Substitutions in an antibody Fv against a phage tail assembly chaperone

The starting design is an antibody Fv that sits across several helices and a connecting loop of its target, the phage tail assembly chaperone (TAC) from Bacillota.

Target sequence: MRYTEFKVGDNEYKLRLAANEMVNIEKKIGANILDIFMKEGQIPTMEELLMVLHGSLQKFQHNITLADTYDIYDEYVDDGGTFEDLIEVIIDVFEVSGFFKKEDLEEGKKKLEESQKKKSK

Starting design: VH: QVQLVQSGAEVKKPGASVKVSCKAFGYTFTDYDIHWVRQAPGQGLEWVGWIDPENGKTKYAQKFQGRVTMTRDTSISTAYMELSRLRSDDTAVYYCARRNYGDSYGSFDVWGQGTMVTVSS VL: DIQMTQSPSSVSASVGDRVTIACRASQDLYGELNWYQQRPGKAPQLLIYAASNLHSGVPSRFSGSGSGTDFTLTINSLQPEDFATYYCQQFFRNPLTFGGGTKLEIK

Predicted starting complex, target first:
């Protein structure tokens, strides 16, 4: 089964965001989650980030509460992790969860790079 | 068709123990945490703890720590709650409830019918 | 532990009335609040999850609102079958805790 590995302290978590968890998070926030994390010029709030992390923990660690998730974040920071690092972890979770293909993201980057070359010439 | 069926009423003396069973029907028992909630006559609801039937992990409210033991038998899809050193103020209806991970995430969407435990001197 | 305070503790109302029930948490729940209905002699039943979402099969006259520490259950056009006790419950942090309940009596 596909998942993202997420090590915090002595714990190794498996992250997978099920479709029902995505729906539940979007109902709570009232917005499209992929837009919040992946749309250029947008940065998730701490609350949005940690709701998604919490939902991503449920598939394999379903007894972890949202409060526990806040503690996990603090431990992640103690390990040297950052808010920005965690966003990249969550983007990988979206890919392994089937919300987009990695090759589509790389193709978009390639198109942008080609556009930048055209402009400079 | 999804239901939780609990064992029958119990009458106990102070100092005894009681073990209440909760049998799951209509779903994969190991996929959902079982919570125990009690209600003294004419009173509100009080959370006792939960068990993860997949691995046997438990969490208890501090008030019950050292007196409650939650177990399960996955071969018969049954959870158990045992409360020892009973006192008269343990007189209550004891409910098992399933924690939902679906569209009603984080809620108790299925409850057992309740088991009355009466502790009288 | 998170203290949950419900008000009023009881209310008497007529069929067709609009009733509101308040629930206050001692700390921010981040929307992790549920509402249950318990009819006399029965197990509780889920009404509202995550503050504002109706559980499947719950009549649309029920609604939930609120955020942070303050939450409200509303019953529009009260029906005779709504005679019950209502509990809020936080799922943000262990130990999970319930409000003290609000008993709704129909005149």
């Amino acid at each position: 089964m596909r998942y993202t590995e997420f090590k915090v302290g002595d714990n190794e978590y498996k992250l997978r965001l099920a479709a029902n968890e995505m729906v539940n998070i979007e109902k709570k926030i009232g917005a499209n989650i992929l837009d919040i994390f992946m749309k250029e010029g947008q940065i998730p709030t701490m609350e949005e980030l940690l709701m998604v992390l919490h939902g991503s923990l449920q598939k394999f660690q379903h007894n972890i509460t949202l409060a526990d998730t806040y503690d996990i974040y603090d431990e992640y920071v103690d390990d040297g992790g950052t808010f920005e690092d965690l966003i990249e972890v969550i983007i990988d979770v979206f890919e392994v969860s089937g919300f987009f293909k990695k090759e589509d993201l790389e193709e978009g980057k390639k198109k942008l790079e080609e556009s930048q070359k055209k402009k400079s010439k | 068709q999804v239901q939780l069926v609990q064992s029958g009423a119990e009458v106990k003396k102070p100092g005894a123990s009681v073990k209440v069973s909760c049998k799951a029907f209509g779903y994969t028992f190991t996929d959902y945490d079982i919570h125990w909630v009690r209600q003294a006559p004419g009173q509100g609801l009080e959370w006792v703890g939960w068990i993860d039937p997949e691995n046997g992990k438990t969490k208890y409210a501090q008030k019950f720590q050292g007196r409650v033991t939650m177990t399960r038998d996955t071969s018969i899809s049954t959870a158990y709650m045992e409360l020892s050193r009973l006192r008269s103020d343990d007189t209550a209806v004891y409910y098992c409830a399933r924690r939902n991970y679906g569209d009603s995430y984080g809620s108790f969407d299925v409850w057992g019918q309740g088991t009355m435990v009466t502790v009288s001197s | 532990d998170i203290q949950m305070t419900q008000s009023p503790s009881s209310v008497s109302a007529s069929v067709g009335d609009r009733v509101t029930i308040a629930c206050r948490a001692s700390q921010d729940l981040y929307g992790e609040l549920n509402w249950y209905q318990q009819r006399p002699g029965k197990a509780p039943q889920l009404l509202i999850y995550a503050a504002s979402n109706l559980h499947s099969g719950v009549p649309s006259r029920f609604s939930g609102s609120g955020s942070g520490t303050d939450f409200t259950l509303t019953i529009n056009s009260l029906q005779p079958e709504d005679f019950a006790t209502y509990y809020c419950q936080q799922f943000f942090r262990n130990p999970l805790t319930f409000g003290g309940g609000t008993k709704l009596e129909i005149k």

Every structure and binding outcome described here is computed, not measured. Numbering is sequential along each chain; binder residues are marked heavy or light, and all others belong to the target.

Heavy Asp33, Trp50, Asp52, Arg99 and Tyr101 gather around the target loop at His62 and Asn63, while heavy Tyr105 lies against helical Glu21, Asn24, His54 and Gln58. Light Tyr30 and Phe92 meet target Leu66 and its neighbours, and light Glu32 forms a salt bridge with target Lys28.

Step 1. Gain, loss or no change from heavy p.Arg99Thr with light p.Phe92Ser? Prediction: A large loss. Heavy Arg99 hydrogen-bonds to target Gln58 and the His62 backbone, and light Phe92 covers Leu66 and Ala67. The short, polar replacements probably cannot fill these roles, but the variant cannot be placed reliably, and neither substitution can be blamed alone.

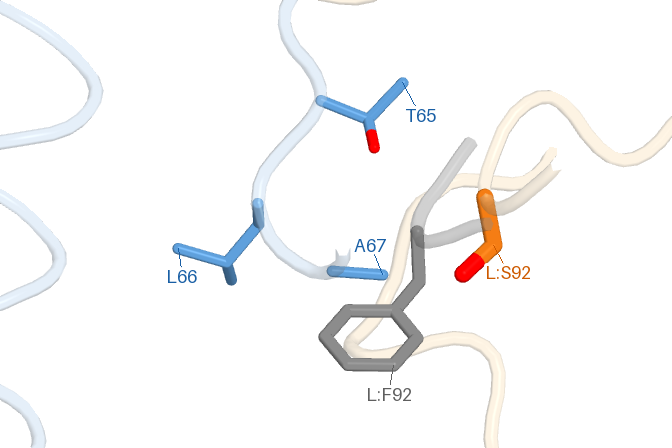
Light p.Phe92Ser near target Thr65, Leu66 and Ala67, with the old side chain gray, the new one orange and target residues blue. The close-ups each come from a single predicted structure, whose polar contacts are dashed; a bond that most other predictions lack is treated as absent in the text.

Step 2. Is binding enhanced by heavy p.Tyr105Lys with light p.Tyr30Trp? Prediction: No, diminished. Heavy Lys105 gains a salt bridge to target Glu21 and still bonds to His54, but gives up the ring's contacts with Asn24, His54 and Gln58. Heavy Tyr101 also loses a hydrogen bond to His62. Light Trp30 keeps the tyrosine's partners, so one reading is that a charge pair fails to replace broad aromatic contact.

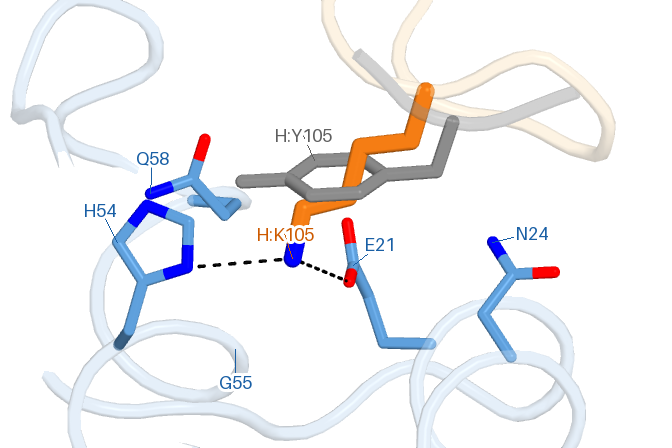
Heavy p.Tyr105Lys with target Glu21, Asn24, His54 and Gln58.

Step 3. Can heavy p.Asn55Thr with light p.Phe92Arg be regarded as beneficial? Prediction: No, the pair is highly detrimental. Heavy Asn55 has no lasting target contact, whereas light Phe92 rests on nonpolar Leu66 and Ala67. No dependable pose emerges; placing a charge on that patch is a plausible cause, though not isolated here.

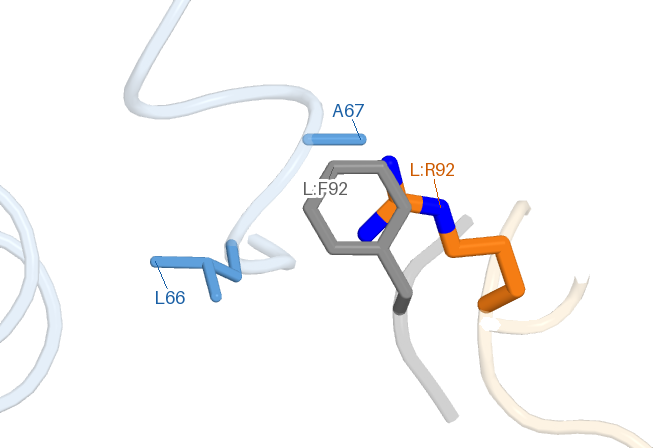
Light p.Phe92Arg beside target Leu66 and Ala67.

Step 4. What happens to binding with light p.Phe92Arg alone? Prediction: It gets much weaker. This substitution is enough to leave the pose uncertain. Arginine's charged tip is costly to remove from water, which probably makes it a poor cover for target Leu66 and Ala67.

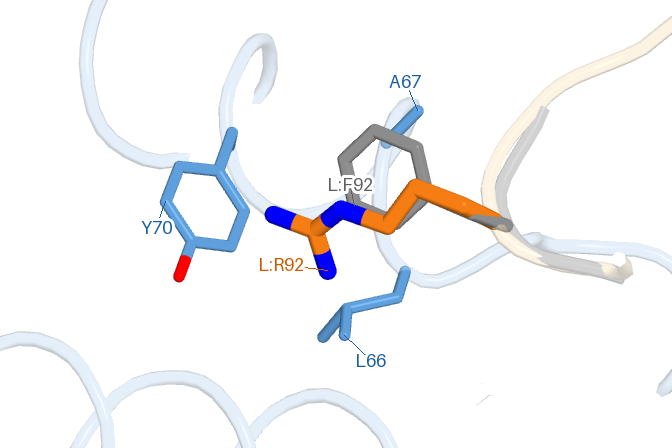
Light p.Phe92Arg laid onto the earlier design's pose, with target Leu66, Ala67 and Tyr70.

Step 5. With heavy p.Arg99Met and light p.Phe92Arg, is binding tightened or loosened? Prediction: Greatly loosened, by the look of it. Methionine cannot reproduce the hydrogen bonds from heavy Arg99 to target Gln58 and His62. Its own effect stays unclear, however, because the pose is unresolved and light Arg92 is already damaging alone.

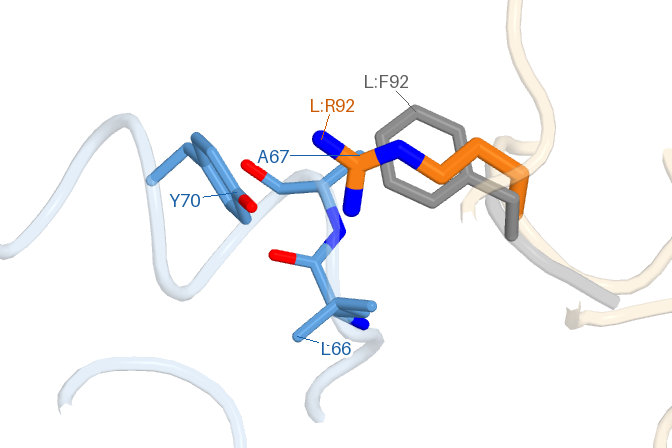
Light p.Phe92Arg superimposed on the earlier design's pose, near target Leu66, Ala67 and Tyr70.

Step 6. Does light p.Ala50Ser outperform the best design so far, still the starting one? Prediction: Yes, it outperforms. Light Ala50 rests against target Lys28, which serine only grazes. Heavy Asp52 loses its contact with His62, and heavy Arg99 its bond to Gln58. A hydroxyl may suit the polar surroundings, but the contacts do not explain the gain. The substitution is carried forward.

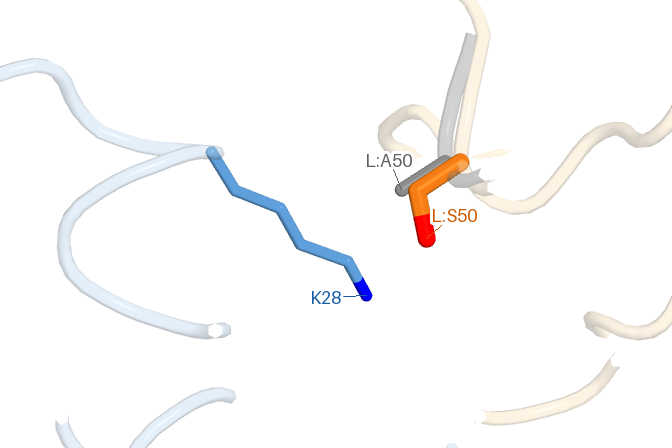
Light p.Ala50Ser beside target Lys28.

Step 7. Gain, loss or no change from light p.Phe92Met with light p.Arg93Gln? Prediction: Essentially no change. Light Met92 preserves contact with target Leu66 and Ala67 and the backbone bond to Ala67, though not the bond to Thr65. Light Gln93 merely brushes Thr65 and Ala67, where arginine lies against Ala67. Another sizeable nonpolar side chain thus seems acceptable at light 92. Neither substitution is kept.

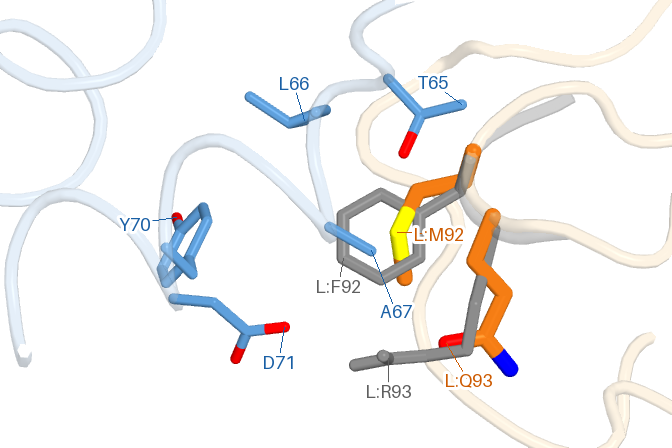
Light p.Phe92Met and p.Arg93Gln with target Thr65, Leu66, Ala67, Tyr70 and Asp71.

Step 8. Is binding enhanced by heavy p.Tyr105Asn with light p.Tyr30Met? Prediction: No, diminished. Heavy Tyr105 leans on and hydrogen-bonds to target His54 and Gln58, while asparagine only skims Glu21 and Asn24. Light Met30 retains Glu47 and Leu66 but loses Tyr70. Removing both rings apparently outweighs the return of the heavy-chain contacts lost in step 6.

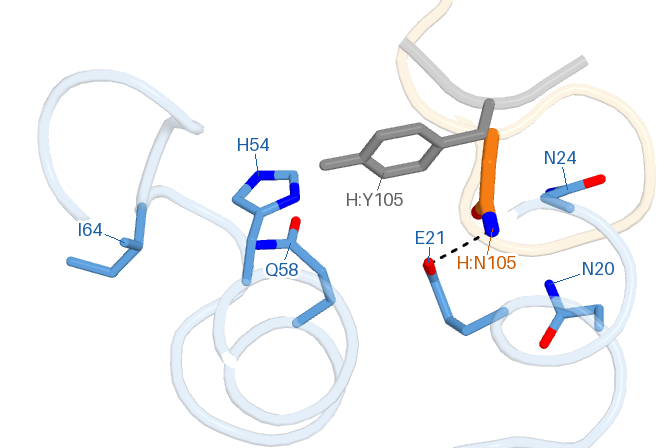
Heavy p.Tyr105Asn among target Asn20, Glu21, Asn24, His54 and Gln58.

Step 9. Can heavy p.Asp33His with heavy p.Lys57Tyr be considered beneficial? Prediction: No, the pair is strongly detrimental. Heavy Asp33 hydrogen-bonds to target His62 and Asn63, whereas heavy Lys57 scarcely reaches Asn63. Trading a compact carboxylate for a ring may disrupt those bonds, but the variant has no trustworthy pose, and the new tyrosine could also contribute.

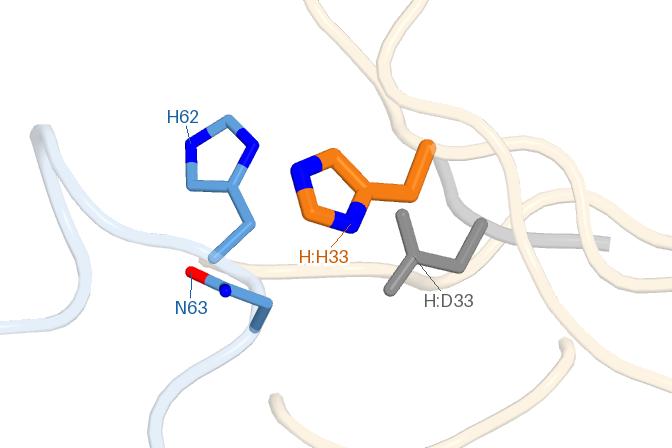
Heavy p.Asp33His beside target His62 and Asn63.

Step 10. What happens if we go with light p.Phe92Arg now that light Ser50 is present? Prediction: Binding gets much weaker. As in step 4, replacing the ring over target Leu66 and Ala67 leaves no convincing placement, suggesting that the preference for nonpolar cover persists.

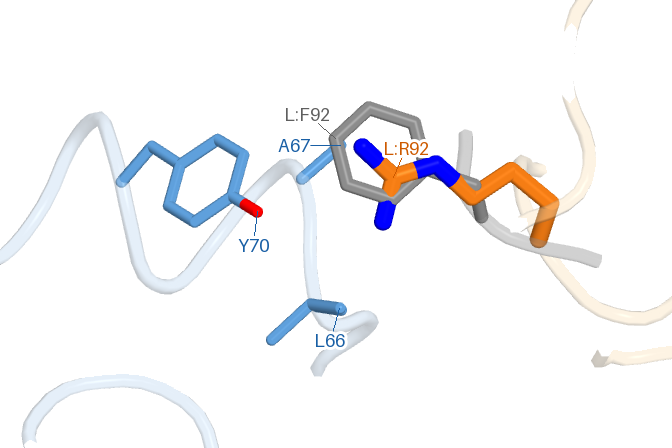
Light p.Phe92Arg with target Leu66, Ala67 and Tyr70.

Step 11. With light p.Tyr30Leu and light p.Asn94Tyr, is binding tightened or loosened? Prediction: Tightened, by the look of it. Light Asn94 hardly meets target Thr65, but tyrosine lies against it and hydrogen-bonds to the Asn63 backbone. Light Leu30 keeps Leu66 and Tyr70 while releasing Glu47. Hydrogen bonds from heavy Gly102 to Asn24 and heavy Tyr105 to His54 disappear. The tyrosine's reach and the leucine's nonpolar fit could each help, and both are carried forward.

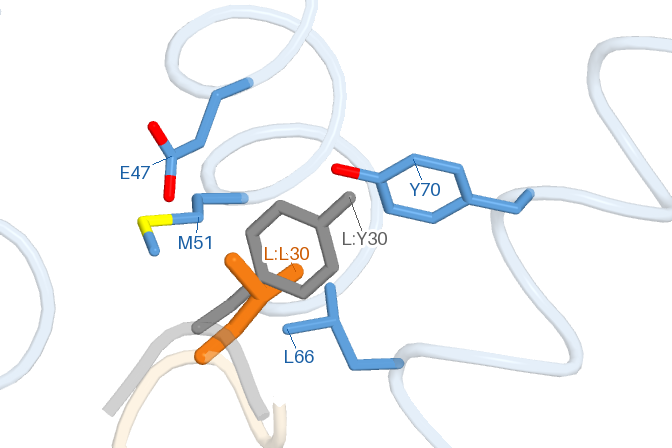
Light p.Tyr30Leu among target Glu47, Met51, Leu66 and Tyr70.

Step 12. Does heavy p.Asn100Pro with light p.Arg93Gln outperform the best design so far? Prediction: Yes, it outperforms. Neither residue at heavy 100 steadily touches the target, and light 93 contacts Ala67 either way. The pose shifts, however: heavy Asp33 and His35 gain hydrogen bonds to target Asn63, heavy Arg99 and Tyr101 lose theirs to the His62 backbone, and light Leu30 leaves Tyr70. Proline may act by restricting the shape of its loop. Both substitutions are kept.

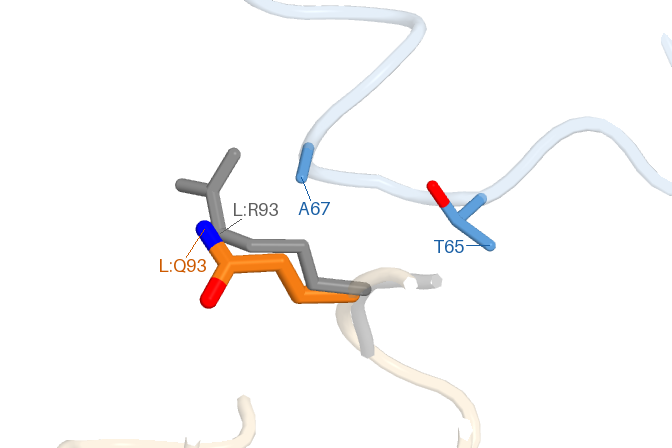
Light p.Arg93Gln beside target Thr65 and Ala67.

Step 13. Gain, loss or no change from the reversal light p.Gln93Arg? Prediction: No appreciable change. Both side chains lie against target Ala67, so charge seems unimportant here. This points to heavy Pro100 as the likelier source of the preceding gain. Light Gln93 stays.

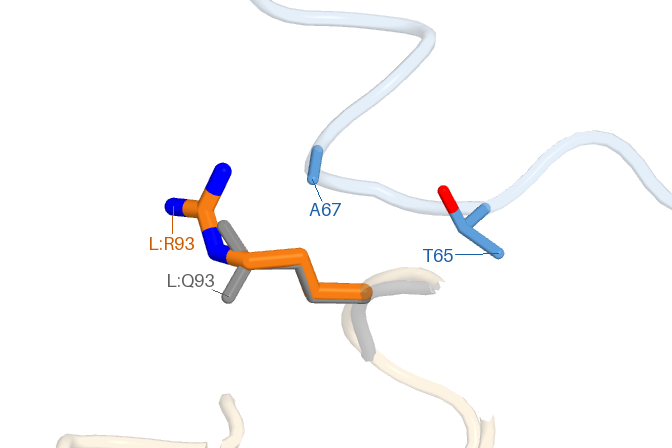
Light p.Gln93Arg beside target Thr65 and Ala67.

Step 14. Is binding enhanced by heavy p.Asp103Trp with light p.Asn53Tyr? Prediction: No, greatly diminished. Heavy Trp103 settles against target Asn20, which aspartate only brushes. Light Tyr53 contacts Lys27 but forfeits asparagine's hydrogen bonds to Asn24 and Lys27. Heavy Arg99 regains its bond to the His62 backbone, yet heavy His35 loses Asn63, heavy Tyr105 loses Asn20 and light Glu32 loses Leu66. Added bulk on this polar helix may unsettle the wider interface.

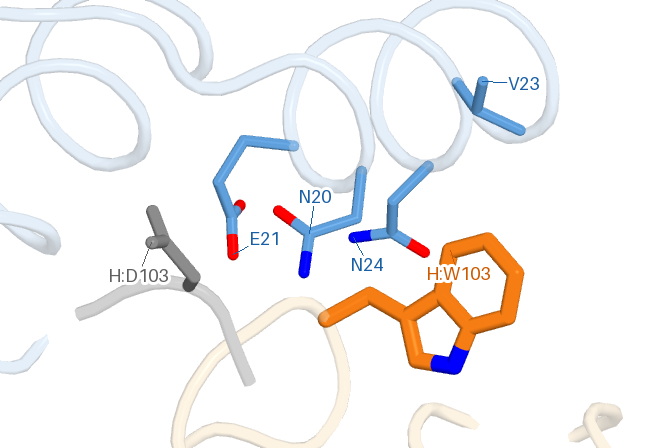
Heavy p.Asp103Trp, with the old binder laid onto the new pose, near target Asn20, Glu21, Val23 and Asn24.

Step 15. Can light p.Ser50Ala with light p.Phe92Arg be regarded as beneficial? Prediction: No, the pair is highly detrimental. Light Ala50 lacks serine's faint contacts with target Asn24 and Lys28. Light Arg92 touches Leu66 and makes backbone bonds to Leu66 and Ala67, but loses the Thr65 bond, and neither it nor light Gln93 nestles against Ala67. New contacts from heavy Gly102 to Gln58 and light Phe91 to Asn63 apparently cannot compensate. Steps 4 and 10 make the arginine the main suspect.

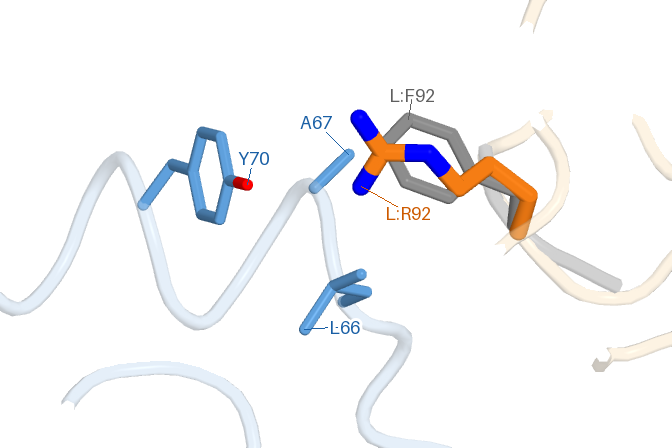
Light p.Phe92Arg near target Leu66, Ala67 and Tyr70.

The best design overall comes from step 12 and is predicted to bind far better than the start. It carries heavy p.Asn100Pro and light p.Tyr30Leu, p.Ala50Ser, p.Arg93Gln and p.Asn94Tyr.

Final design: VH: QVQLVQSGAEVKKPGASVKVSCKAFGYTFTDYDIHWVRQAPGQGLEWVGWIDPENGKTKYAQKFQGRVTMTRDTSISTAYMELSRLRSDDTAVYYCARRPYGDSYGSFDVWGQGTMVTVSS VL: DIQMTQSPSSVSASVGDRVTIACRASQDLLGELNWYQQRPGKAPQLLIYSASNLHSGVPSRFSGSGSGTDFTLTINSLQPEDFATYYCQQFFQYPLTFGGGTKLEIK

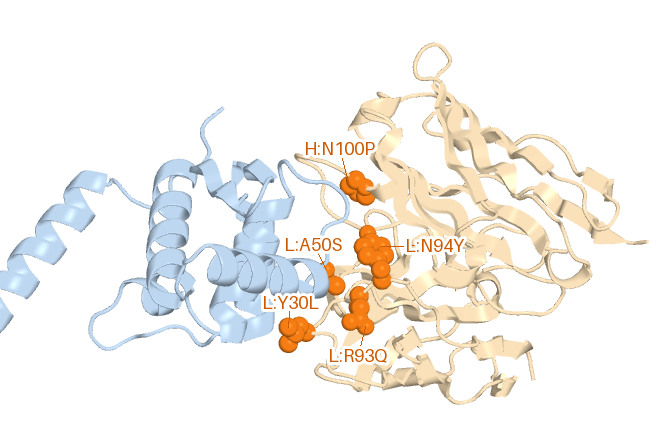
The whole final complex, with the target pale blue, the binder pale orange and side chains that differ from the start as orange spheres.

The predictions favor nonpolar cover for target Leu66 and Ala67: phenylalanine at light 92, with methionine apparently tolerated. Nearby, they favor light Leu30 together with light Tyr94, which reaches Thr65 and the Asn63 backbone. The target loop at His62 and Asn63 is held by hydrogen-bonding heavy Asp33 and His35, supported by heavy Asp52 and the rings of heavy Trp50 and Tyr101. Along the polar helix from Asn20 to Lys28, the favored design keeps aromatic heavy Tyr105, the amide of light Asn53 and the negative charge of light Glu32. Light Ser50, and probably heavy Pro100, help with little direct contact, while light 93 accepts arginine or glutamine.

The predictions argue most clearly against arginine at light 92. On evidence from paired substitutions only, they also disfavor serine there, removing the ring at heavy 105, histidine at heavy 33, and bulky aromatics at heavy 103 and light 53.